# Design review: a minibinder against host attachment protein

Target, host attachment protein (possibly a single domain of it): MKNIGIWLDKDKALIFKLTDDMEVFETIISNIENFHIHGGSGTRFKGGPQDVIQDSKYLEREKHQFKAYFKEIALEIENADGILIFGPAEAKDKLKKELEDSYKDINAKVKAVQIADSMTDNQVKAWVRDFFKSN

Starting minibinder, 64 residues: QMSYFMKYLYQFYQMLDAELEQLQKKKEEAEAAGDHEEAEKLEAEIRRLERVLRPLRRFLFDNQ

Predicted structure:
């Protein structure tokens, strides 16, 4: 049985891989940039077409960065029999959506998506051990 | 059952992973102390160790 737990946020994925005999831990660093394109000048001339275009360009870049991040995660987890996804914010939900849309075989192995705050590597390992011990 | 070879390889992985953890703690301490030269040296050691660990993790898990 090959079980994998993934804690992730926008910046990193902490991947803990379990078998009956082995535990393996790995980190993937995202390259997602934190763009704050134009802080809002506040007029028609402040919220005009240039502001909309910059916001749209930022959103498209972020979308591509998330797809690259999730592709790297998918490659690490593609051989799992059971998958737990957890994390504090939107990245876990975006990963689940990407798996539903683009990685259906992997998605079929997802057992749960759980909310969890930032935690240490050892806390991630414990959370994952506890989850799969019950299964 | 894990083979004798795989048991020793897993033990080797565990040793390297423990070393990685110690290097990361030392780097965090150097950064907190403002010792950027030491932090850079430790980052280089971490990257070197990861070059060994990454294929090792893949091999161990794939052969289960």
């Amino acid at each position: 049985m090959k079980n994998i737990g993934i804690w992730l946020d926008k910046d990193k994925a902490l991947i803990f891989k379990l078998t009956d005999d082995m535990e393996v831990f790995e980190t993937i660093i995202s390259n997602i940039e934190n763009f704050h394109i134009h802080g809002g000048s506040g007029t028609r001339f402040k919220g005009g077409p240039q502001d909309v275009i910059q916001d749209s360009k930022y959103l498209e870049r972020e979308k591509h960065q998330f797809k690259a991040y999730f592709k790297e995660i998918a490659l690490e987890i593609e051989n799992a029999d059971g998958i737990l996804i957890f994390g504090p914010a939107e990245a876990k939900d975006k990963l689940k959506k990407e798996l539903e849309d683009s990685y259906k075989d992997i998605n079929a192995k997802v057992k749960a998506v759980q909310i969890a705050d930032s935690m240490t590597d050892n806390q991630v390992k414990a959370w994952v051990r506890d989850f799969f011990k019950s299964n | 059952q894990m083979s004798y070879f795989m048991k020793y390889l897993y033990q080797f992985y565990q040793m390297l992973d423990a070393e990685l953890e110690q290097l990361q703690k030392k780097k965090e301490e150097a950064e907190a102390a403002g010792d950027h030269e030491e932090a850079e040296k430790l980052e280089a050691e971490i990257r070197r160790l990861e070059r060994v660990l990454r294929p090792l993790r893949r091999f161990l898990f794939d052969n289960q």

The site spans several target strands, the loop carrying Thr19, Asp21 and Met22, and a helix bearing Glu76. From the binder's first helix, Tyr10 and Tyr13 hydrogen-bond to the target backbone at Glu23 and Phe25. From its second helix, Arg57 lies against target Val24 and Glu26, Arg58 pairs with target Glu76, and Phe61 sits among target Lys2, Ile4, Lys17 and Thr19. Residues from both ends of the binder gather around target Met22.

All structures and binding outcomes here are predicted by computation, and none is measured. Each trial modifies the running best, initially the starting design, and is compared with it.

## 1. The C-terminal amide

With p.Gln64Asn, predicted binding is essentially unchanged. The shorter amide at the binder's tail still hydrogen-bonds to target Thr19 and rests against Thr19 and Met22. A backbone hydrogen bond appears between binder Asp62 and target Lys2, without evident benefit. Gln64 stays.

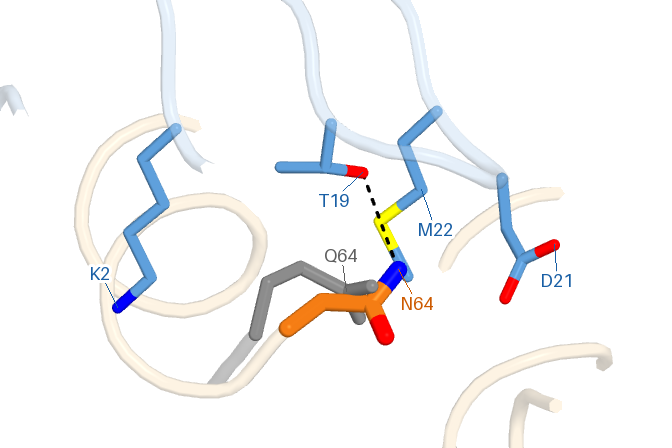
Close-up of p.Gln64Asn, with the old side chain gray, the new one orange, and target Lys2, Thr19, Asp21 and Met22 blue. Throughout, dashed lines are the polar contacts of just the one model drawn; the text goes by what most predictions agree on, which may be fewer bonds.

## 2. Tyrosines on the first helix

The double mutant p.Tyr10Phe/p.Tyr13Phe is predicted to bind far worse and is dropped. The tyrosines cover target Met22 and Val24 and hydrogen-bond to the backbone of Glu23 and Phe25, whereas the variant cannot be placed reliably. Phenylalanine lacks only the hydroxyl, which suggests that at least one of these bonds helps anchor the helix.

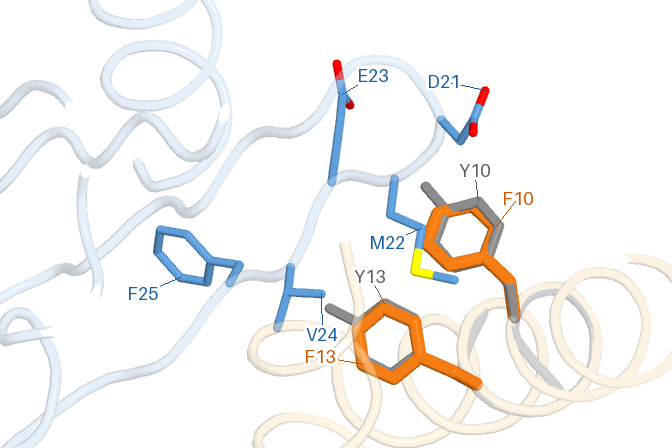
The p.Tyr10Phe/p.Tyr13Phe variant laid onto the earlier pose, beside target Met22, Glu23, Val24 and Phe25.

## 3. Lysine at position 61

Predicted affinity falls steeply with p.Phe61Lys, so Phe61 stays. Its ring, near the end of the second helix, nestles among target Lys2, Ile4, Lys17 and Thr19. With lysine, no dependable binding arrangement emerges. The mutation probably both removes nonpolar packing and brings a positive charge close to the target's lysines.

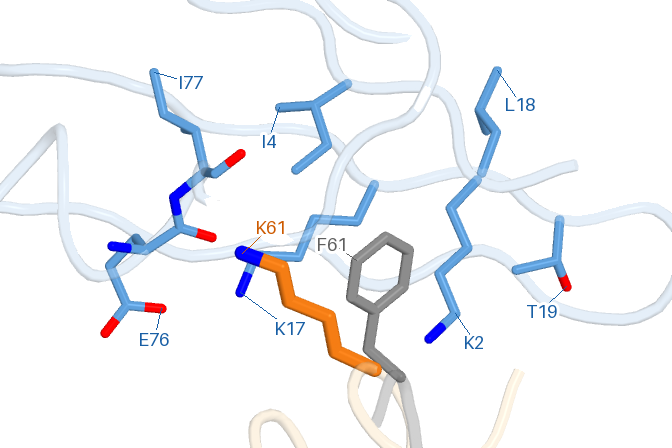
The p.Phe61Lys variant laid onto the earlier pose, near target Lys2, Ile4, Lys17 and Thr19.

## 4. Tyrosines on the second helix

The pair p.Arg58Tyr/p.Phe61Tyr is computed to be unfavorable and is not kept. Tyrosine cannot reproduce the salt bridge from binder Arg58 to target Glu76, and at position 61 it may push a hydroxyl toward nonpolar target Ile4. Either could be responsible, and the variant's placement is too uncertain to say more.

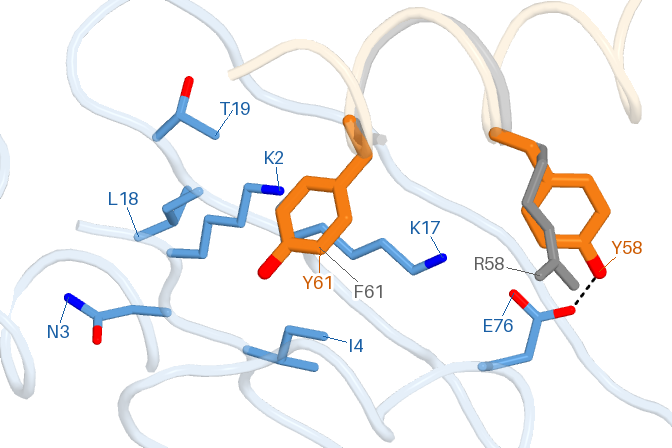
Close-up of p.Arg58Tyr/p.Phe61Tyr with target Lys2, Ile4, Lys17, Thr19 and Glu76.

## 5. Valine at position 57

Predicted binding is improved by p.Arg57Val, which enters the running best. Valine gives up arginine's hydrogen bond to the target Phe25 backbone, keeps the packing against Val24 and Glu26, and adds Lys17. Further along the second helix, binder Arg54 gains a salt bridge to target Glu26 and a hydrogen bond to the Thr27 backbone. Binder Arg47 reaches target Ile29, while binder Met6 leaves target Met22.

A compact, neutral side chain plausibly sits more easily beside target Lys17 and leaves Glu26 available to binder Arg54.

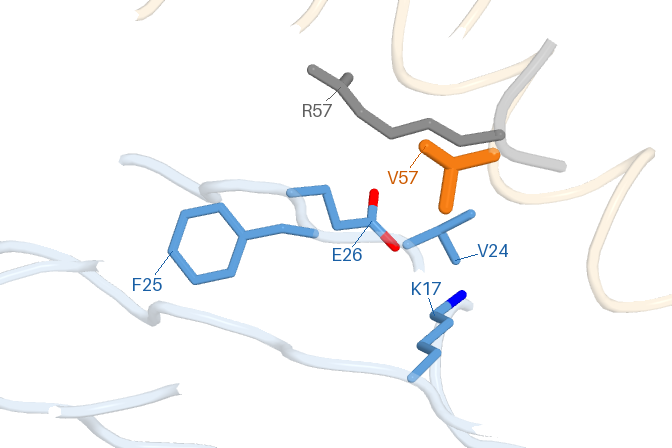
Close-up of p.Arg57Val with target Lys17, Val24, Phe25 and Glu26.

## 6. Phenylalanine at position 50

The p.Glu50Phe variant is a better predicted binder and becomes the running best. Glutamate at this second-helix position only grazes target Thr27, whereas phenylalanine lies against both Thr27 and Ile29. The threonine methyl and the isoleucine side chain likely suit a ring better than a carboxylate. Binder Tyr10 also picks up packing against target Glu23.

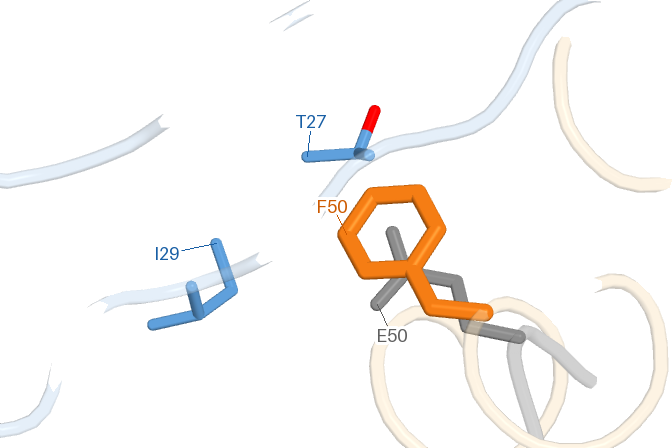
Close-up of p.Glu50Phe with target Thr27 and Ile29.

## 7. Phenylalanine at position 27

The mutation p.Lys27Phe leaves predicted binding about the same and is not adopted. Neither side chain at this first-helix position meets the target consistently, so the ring apparently has no target surface to cover.

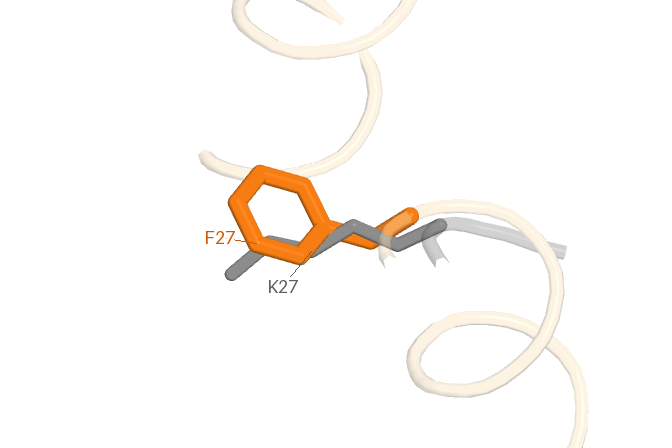
Close-up of p.Lys27Phe, with no target residue near enough to draw.

## 8. Arginine at position 41

Computed affinity holds level with p.Lys41Arg, and Lys41 stays. The exchange preserves the charge on a stretch of the second helix that makes no lasting contact with the target before or after.

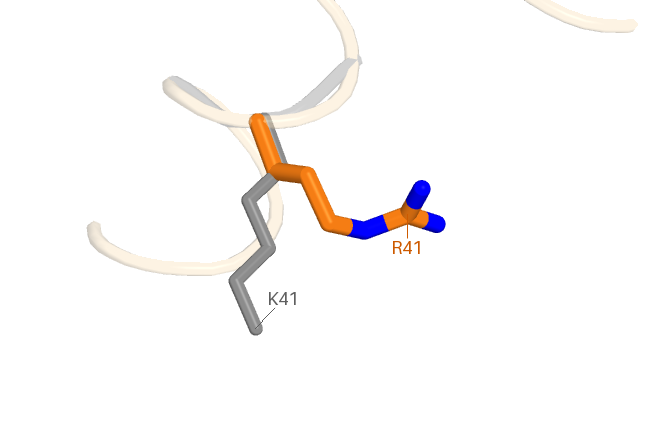
Close-up of p.Lys41Arg, with no target residue within drawing range.

## 9. Arginine at position 10

Predicted binding is greatly reduced by p.Tyr10Arg, which is discarded. Binder Tyr10 lies across target Met22, Glu23 and Val24 while hydrogen-bonding to the Glu23 backbone. The arginine variant has no trustworthy docked position. Arginine can donate hydrogen bonds too, but its flexible, charged chain presumably cannot replace a rigid ring that packs and positions a hydroxyl at once.

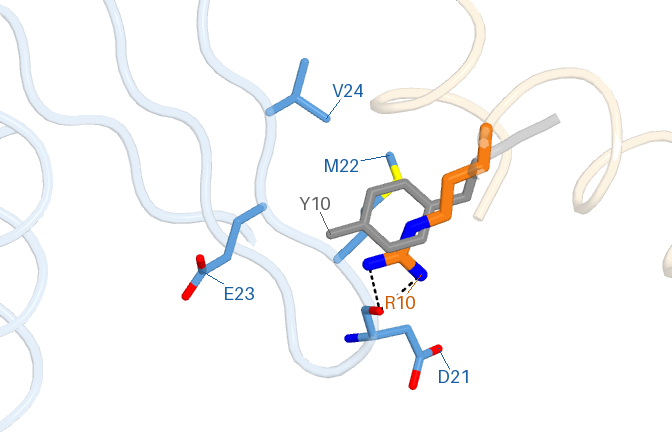
Close-up of p.Tyr10Arg with target Asp21, Met22, Glu23 and Val24.

## 10. Isoleucine at position 62

The p.Asp62Ile variant is predicted to bind about as well as the running best, which keeps Asp62. At the end of the second helix, isoleucine loses the hydrogen bond to target Asn79 but retains the backbone hydrogen bond with target Lys2. The Asn79 bond therefore seems dispensable, unless removing the charge offsets its loss.

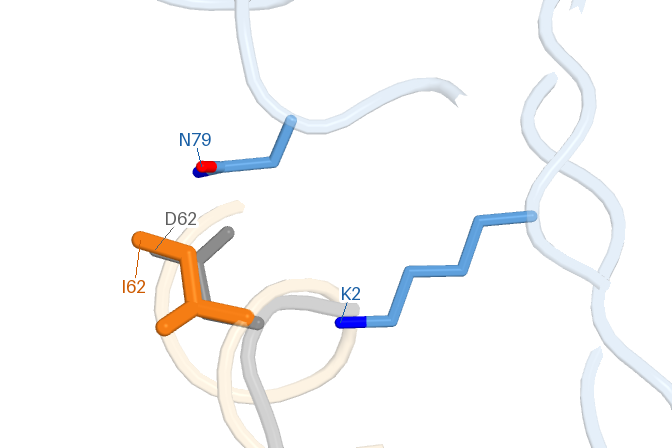
Close-up of p.Asp62Ile with target Lys2 and Asn79.

## 11. Positions 60 and 64

Together, p.Leu60Phe/p.Gln64His make a much poorer predicted binder, and neither is kept. Binder Phe60 still meets target Met22, but binder His64 only brushes target Thr19 and Met22, where glutamine packs. Binder Tyr10 loses its packing against target Glu23, and binder Asp62 its backbone hydrogen bond with target Lys2. The rings may disturb the fit around the target loop, though this trial cannot separate their effects.

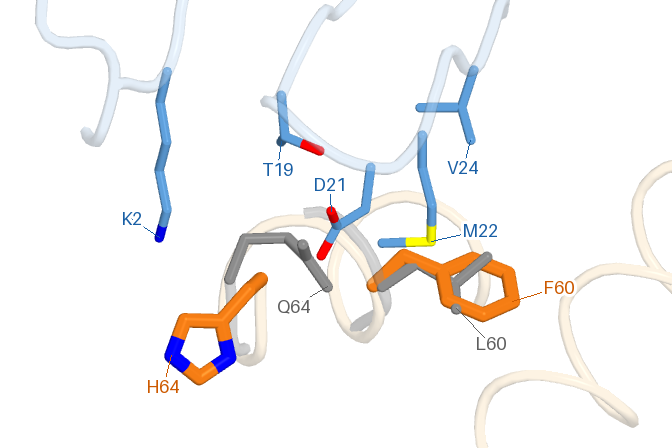
Close-up of p.Leu60Phe/p.Gln64His with target Lys2, Thr19, Met22 and Val24.

## 12. Positions 21 and 54

With p.Glu21Asp/p.Arg54Trp, predicted affinity falls sharply, and the pair is dropped. On the first helix, binder Glu21 scarcely reaches target Asn122. Binder Arg54, by contrast, forms salt bridges with target Glu26 and Glu72, hydrogen-bonds to the Thr27 backbone and leans on Glu76. The variant cannot be positioned with confidence. Losing arginine from this acidic patch is the likelier cause, although neither mutation is tested alone.

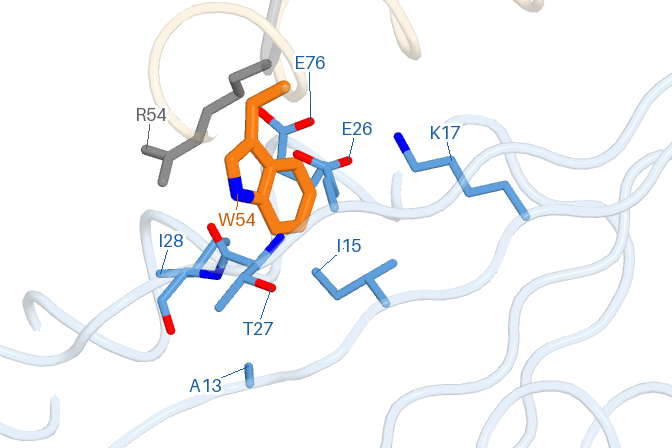
Close-up of p.Arg54Trp, with the variant laid onto the earlier pose near target Glu26, Thr27, Ile28 and Glu76.

## 13. Positions 53 and 62

Predicted affinity rises with p.Leu53Met/p.Asp62Asn, and both second-helix mutations join the running best. Position 53 has no persistent target contact with either side chain. Binder Asn62 preserves aspartate's hydrogen bonds with target Lys2 and Asn79 and now also packs against Asn79. Binder Arg54 gains target Ile28 and binder Phe61 gains target Ala80, while binder Tyr10 loses its packing against target Glu23.

The neutral amide may settle closer to the target, or methionine may adjust the helix indirectly, so the credit belongs to the pair.

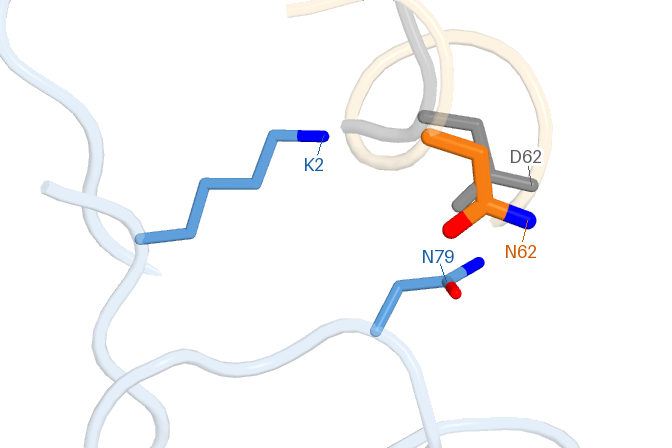
Close-up of p.Asp62Asn with target Lys2 and Asn79.

## 14. Proline at position 47

The p.Arg47Pro variant is predicted to bind worse, so Arg47 stays. Arginine makes only glancing contact with target Ile29, and proline makes none that persists. So small a loss hardly explains the result. More likely proline, which lacks a backbone amide hydrogen, distorts the second helix a turn before binder Phe50.

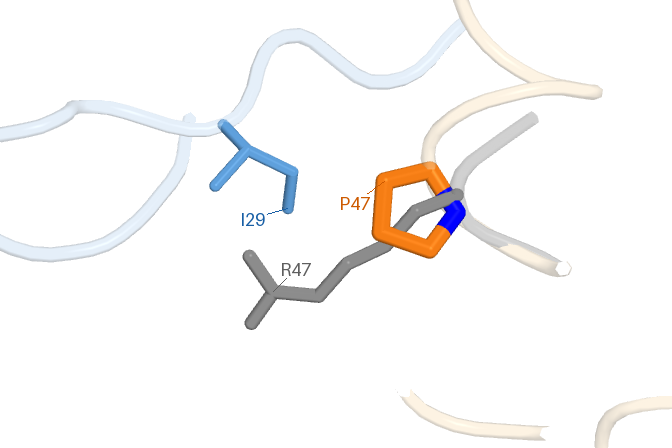
Close-up of p.Arg47Pro with target Ile29.

## 15. The first two residues

Predicted binding is effectively unchanged by p.Gln1Ser/p.Met2Leu, and the pair is not carried forward. Binder Gln1 skims target Asp21, and binder Met2 rests on target Asp21 and Met22. Neither replacement holds a contact, which suggests that the binder's N-terminal loop contributes little.

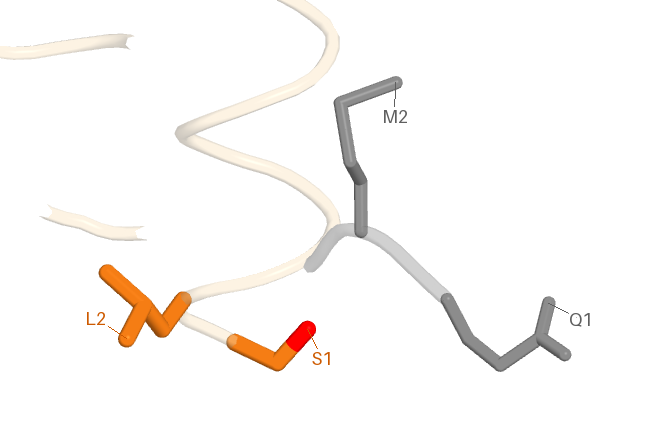
Close-up of p.Gln1Ser/p.Met2Leu, with the old binder laid onto the new pose and no target residue near enough to draw.

## 16. Serine at position 1

On its own, p.Gln1Ser is computed to be neutral, and Gln1 stays. Serine, like glutamine, makes only marginal contact with target Asp21, consistent with a terminus at the fringe of the interface.

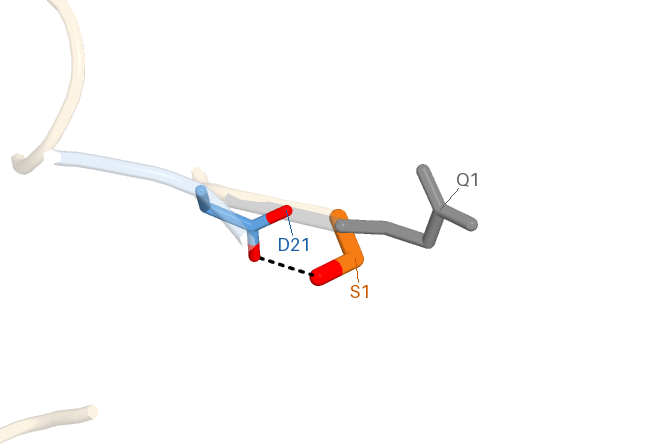
Close-up of p.Gln1Ser with target Asp21.

## 17. The C-terminal amide revisited

Applied to the current running best, p.Gln64Asn leaves predicted affinity about level and is not adopted. Glutamine here lies against target Thr19 and Met22. Asparagine keeps the Met22 contact, hydrogen-bonds to Thr19 and adds a backbone hydrogen bond with target Lys2. Such bonds at a chain end may gain little over bonds to water.

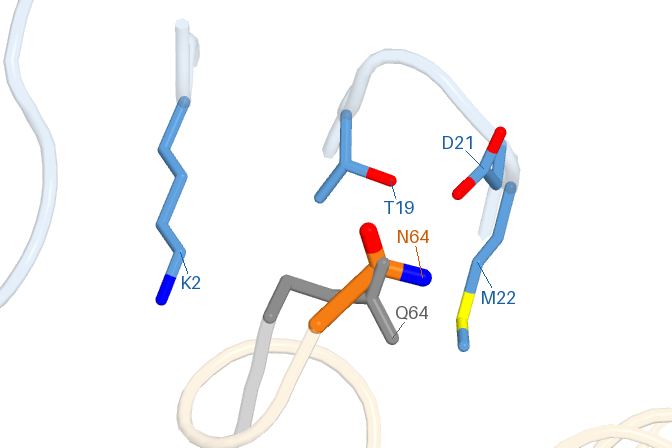
Close-up of p.Gln64Asn with target Lys2, Thr19, Asp21 and Met22.

## 18. Phenylalanine at position 60

The single mutation p.Leu60Phe is computed to be strongly unfavorable, and Leu60 stays. Both side chains touch target Met22, but with the ring present, binder Asn62 loses its backbone hydrogen bond with target Lys2 and its packing against Asn79. Binder Arg47 gains packing against target Ile29, evidently without compensating.

The bulkier residue probably shifts the end of the second helix. The same bond with target Lys2 disappears in trial 11, whose outcome this mutation could account for alone.

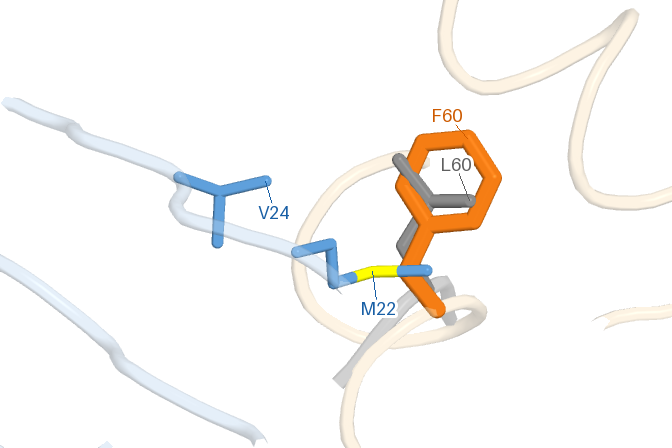
Close-up of p.Leu60Phe with target Met22 and Val24.

## 19. Positions 50 and 64

Predicted binding is reduced by p.Phe50Arg/p.Gln64Asn, and neither is kept. Binder Arg50 holds on to target Thr27 but not Ile29, binder Asn64 keeps target Met22 but not Thr19, and binder Arg54 loses target Ile28. Since p.Gln64Asn alone is neutral on this background, the likely cause is the loss of the ring covering target Ile29.

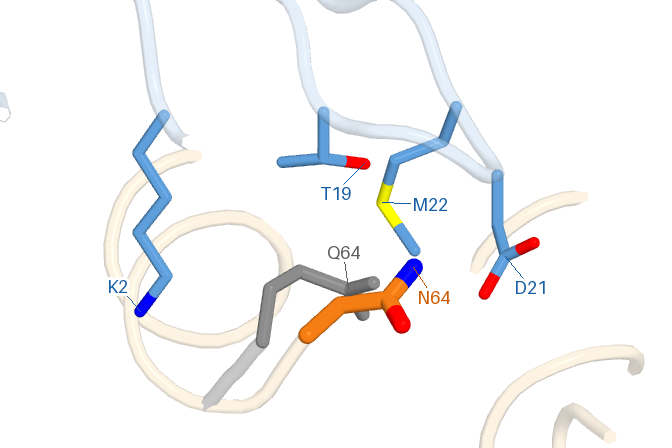
Close-up of p.Gln64Asn beside target Lys2, Thr19, Asp21 and Met22.

## The resulting design

The overall best comes from trial 13. It carries p.Glu50Phe/p.Leu53Met/p.Arg57Val/p.Asp62Asn, has a confidently modelled interface, and is predicted to bind far better than the starting design.

Final sequence: QMSYFMKYLYQFYQMLDAELEQLQKKKEEAEAAGDHEEAEKLEAEIRRLFRVMRPLVRFLFNNQ

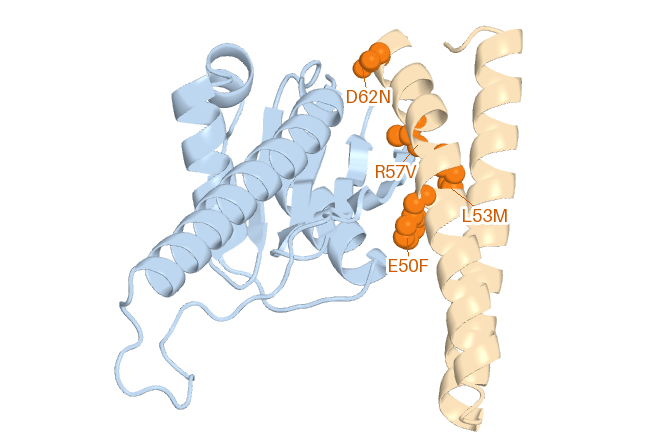
The whole final complex, with the target pale blue, the binder pale orange, and side chains that differ from the start as orange spheres.

## What this target wants from a binder

On the binder's first helix, the predictions favor tyrosines at positions 10 and 13, packing around target Met22 and Val24 while their hydroxyls reach the strand backbone. The evidence is firmer for position 10, because position 13 is never changed alone.

Along the second helix, they favor nonpolar side chains of the appropriate size: phenylalanine at 50 over target Thr27 and Ile29, compact valine at 57 beside target Lys17 and Val24, leucine at 60 against target Met22, and phenylalanine at 61 by target Ile4. Positive charge appears best placed at 54 and 58, where arginines meet target Glu26, Glu72 and Glu76, though both are tested only within double mutations. Binder Met53 and Asn62 are favored as a pair.

The predictions argue against positive charge at binder positions 10 and 61, and probably 50, and they prefer valine to arginine at 57. They also disfavor phenylalanine at 60, proline at 47, and removing the hydroxyls at both 10 and 13. The mutations tried at 1, 2, 27 and 41, like shortening the amide at 64, make little computed difference.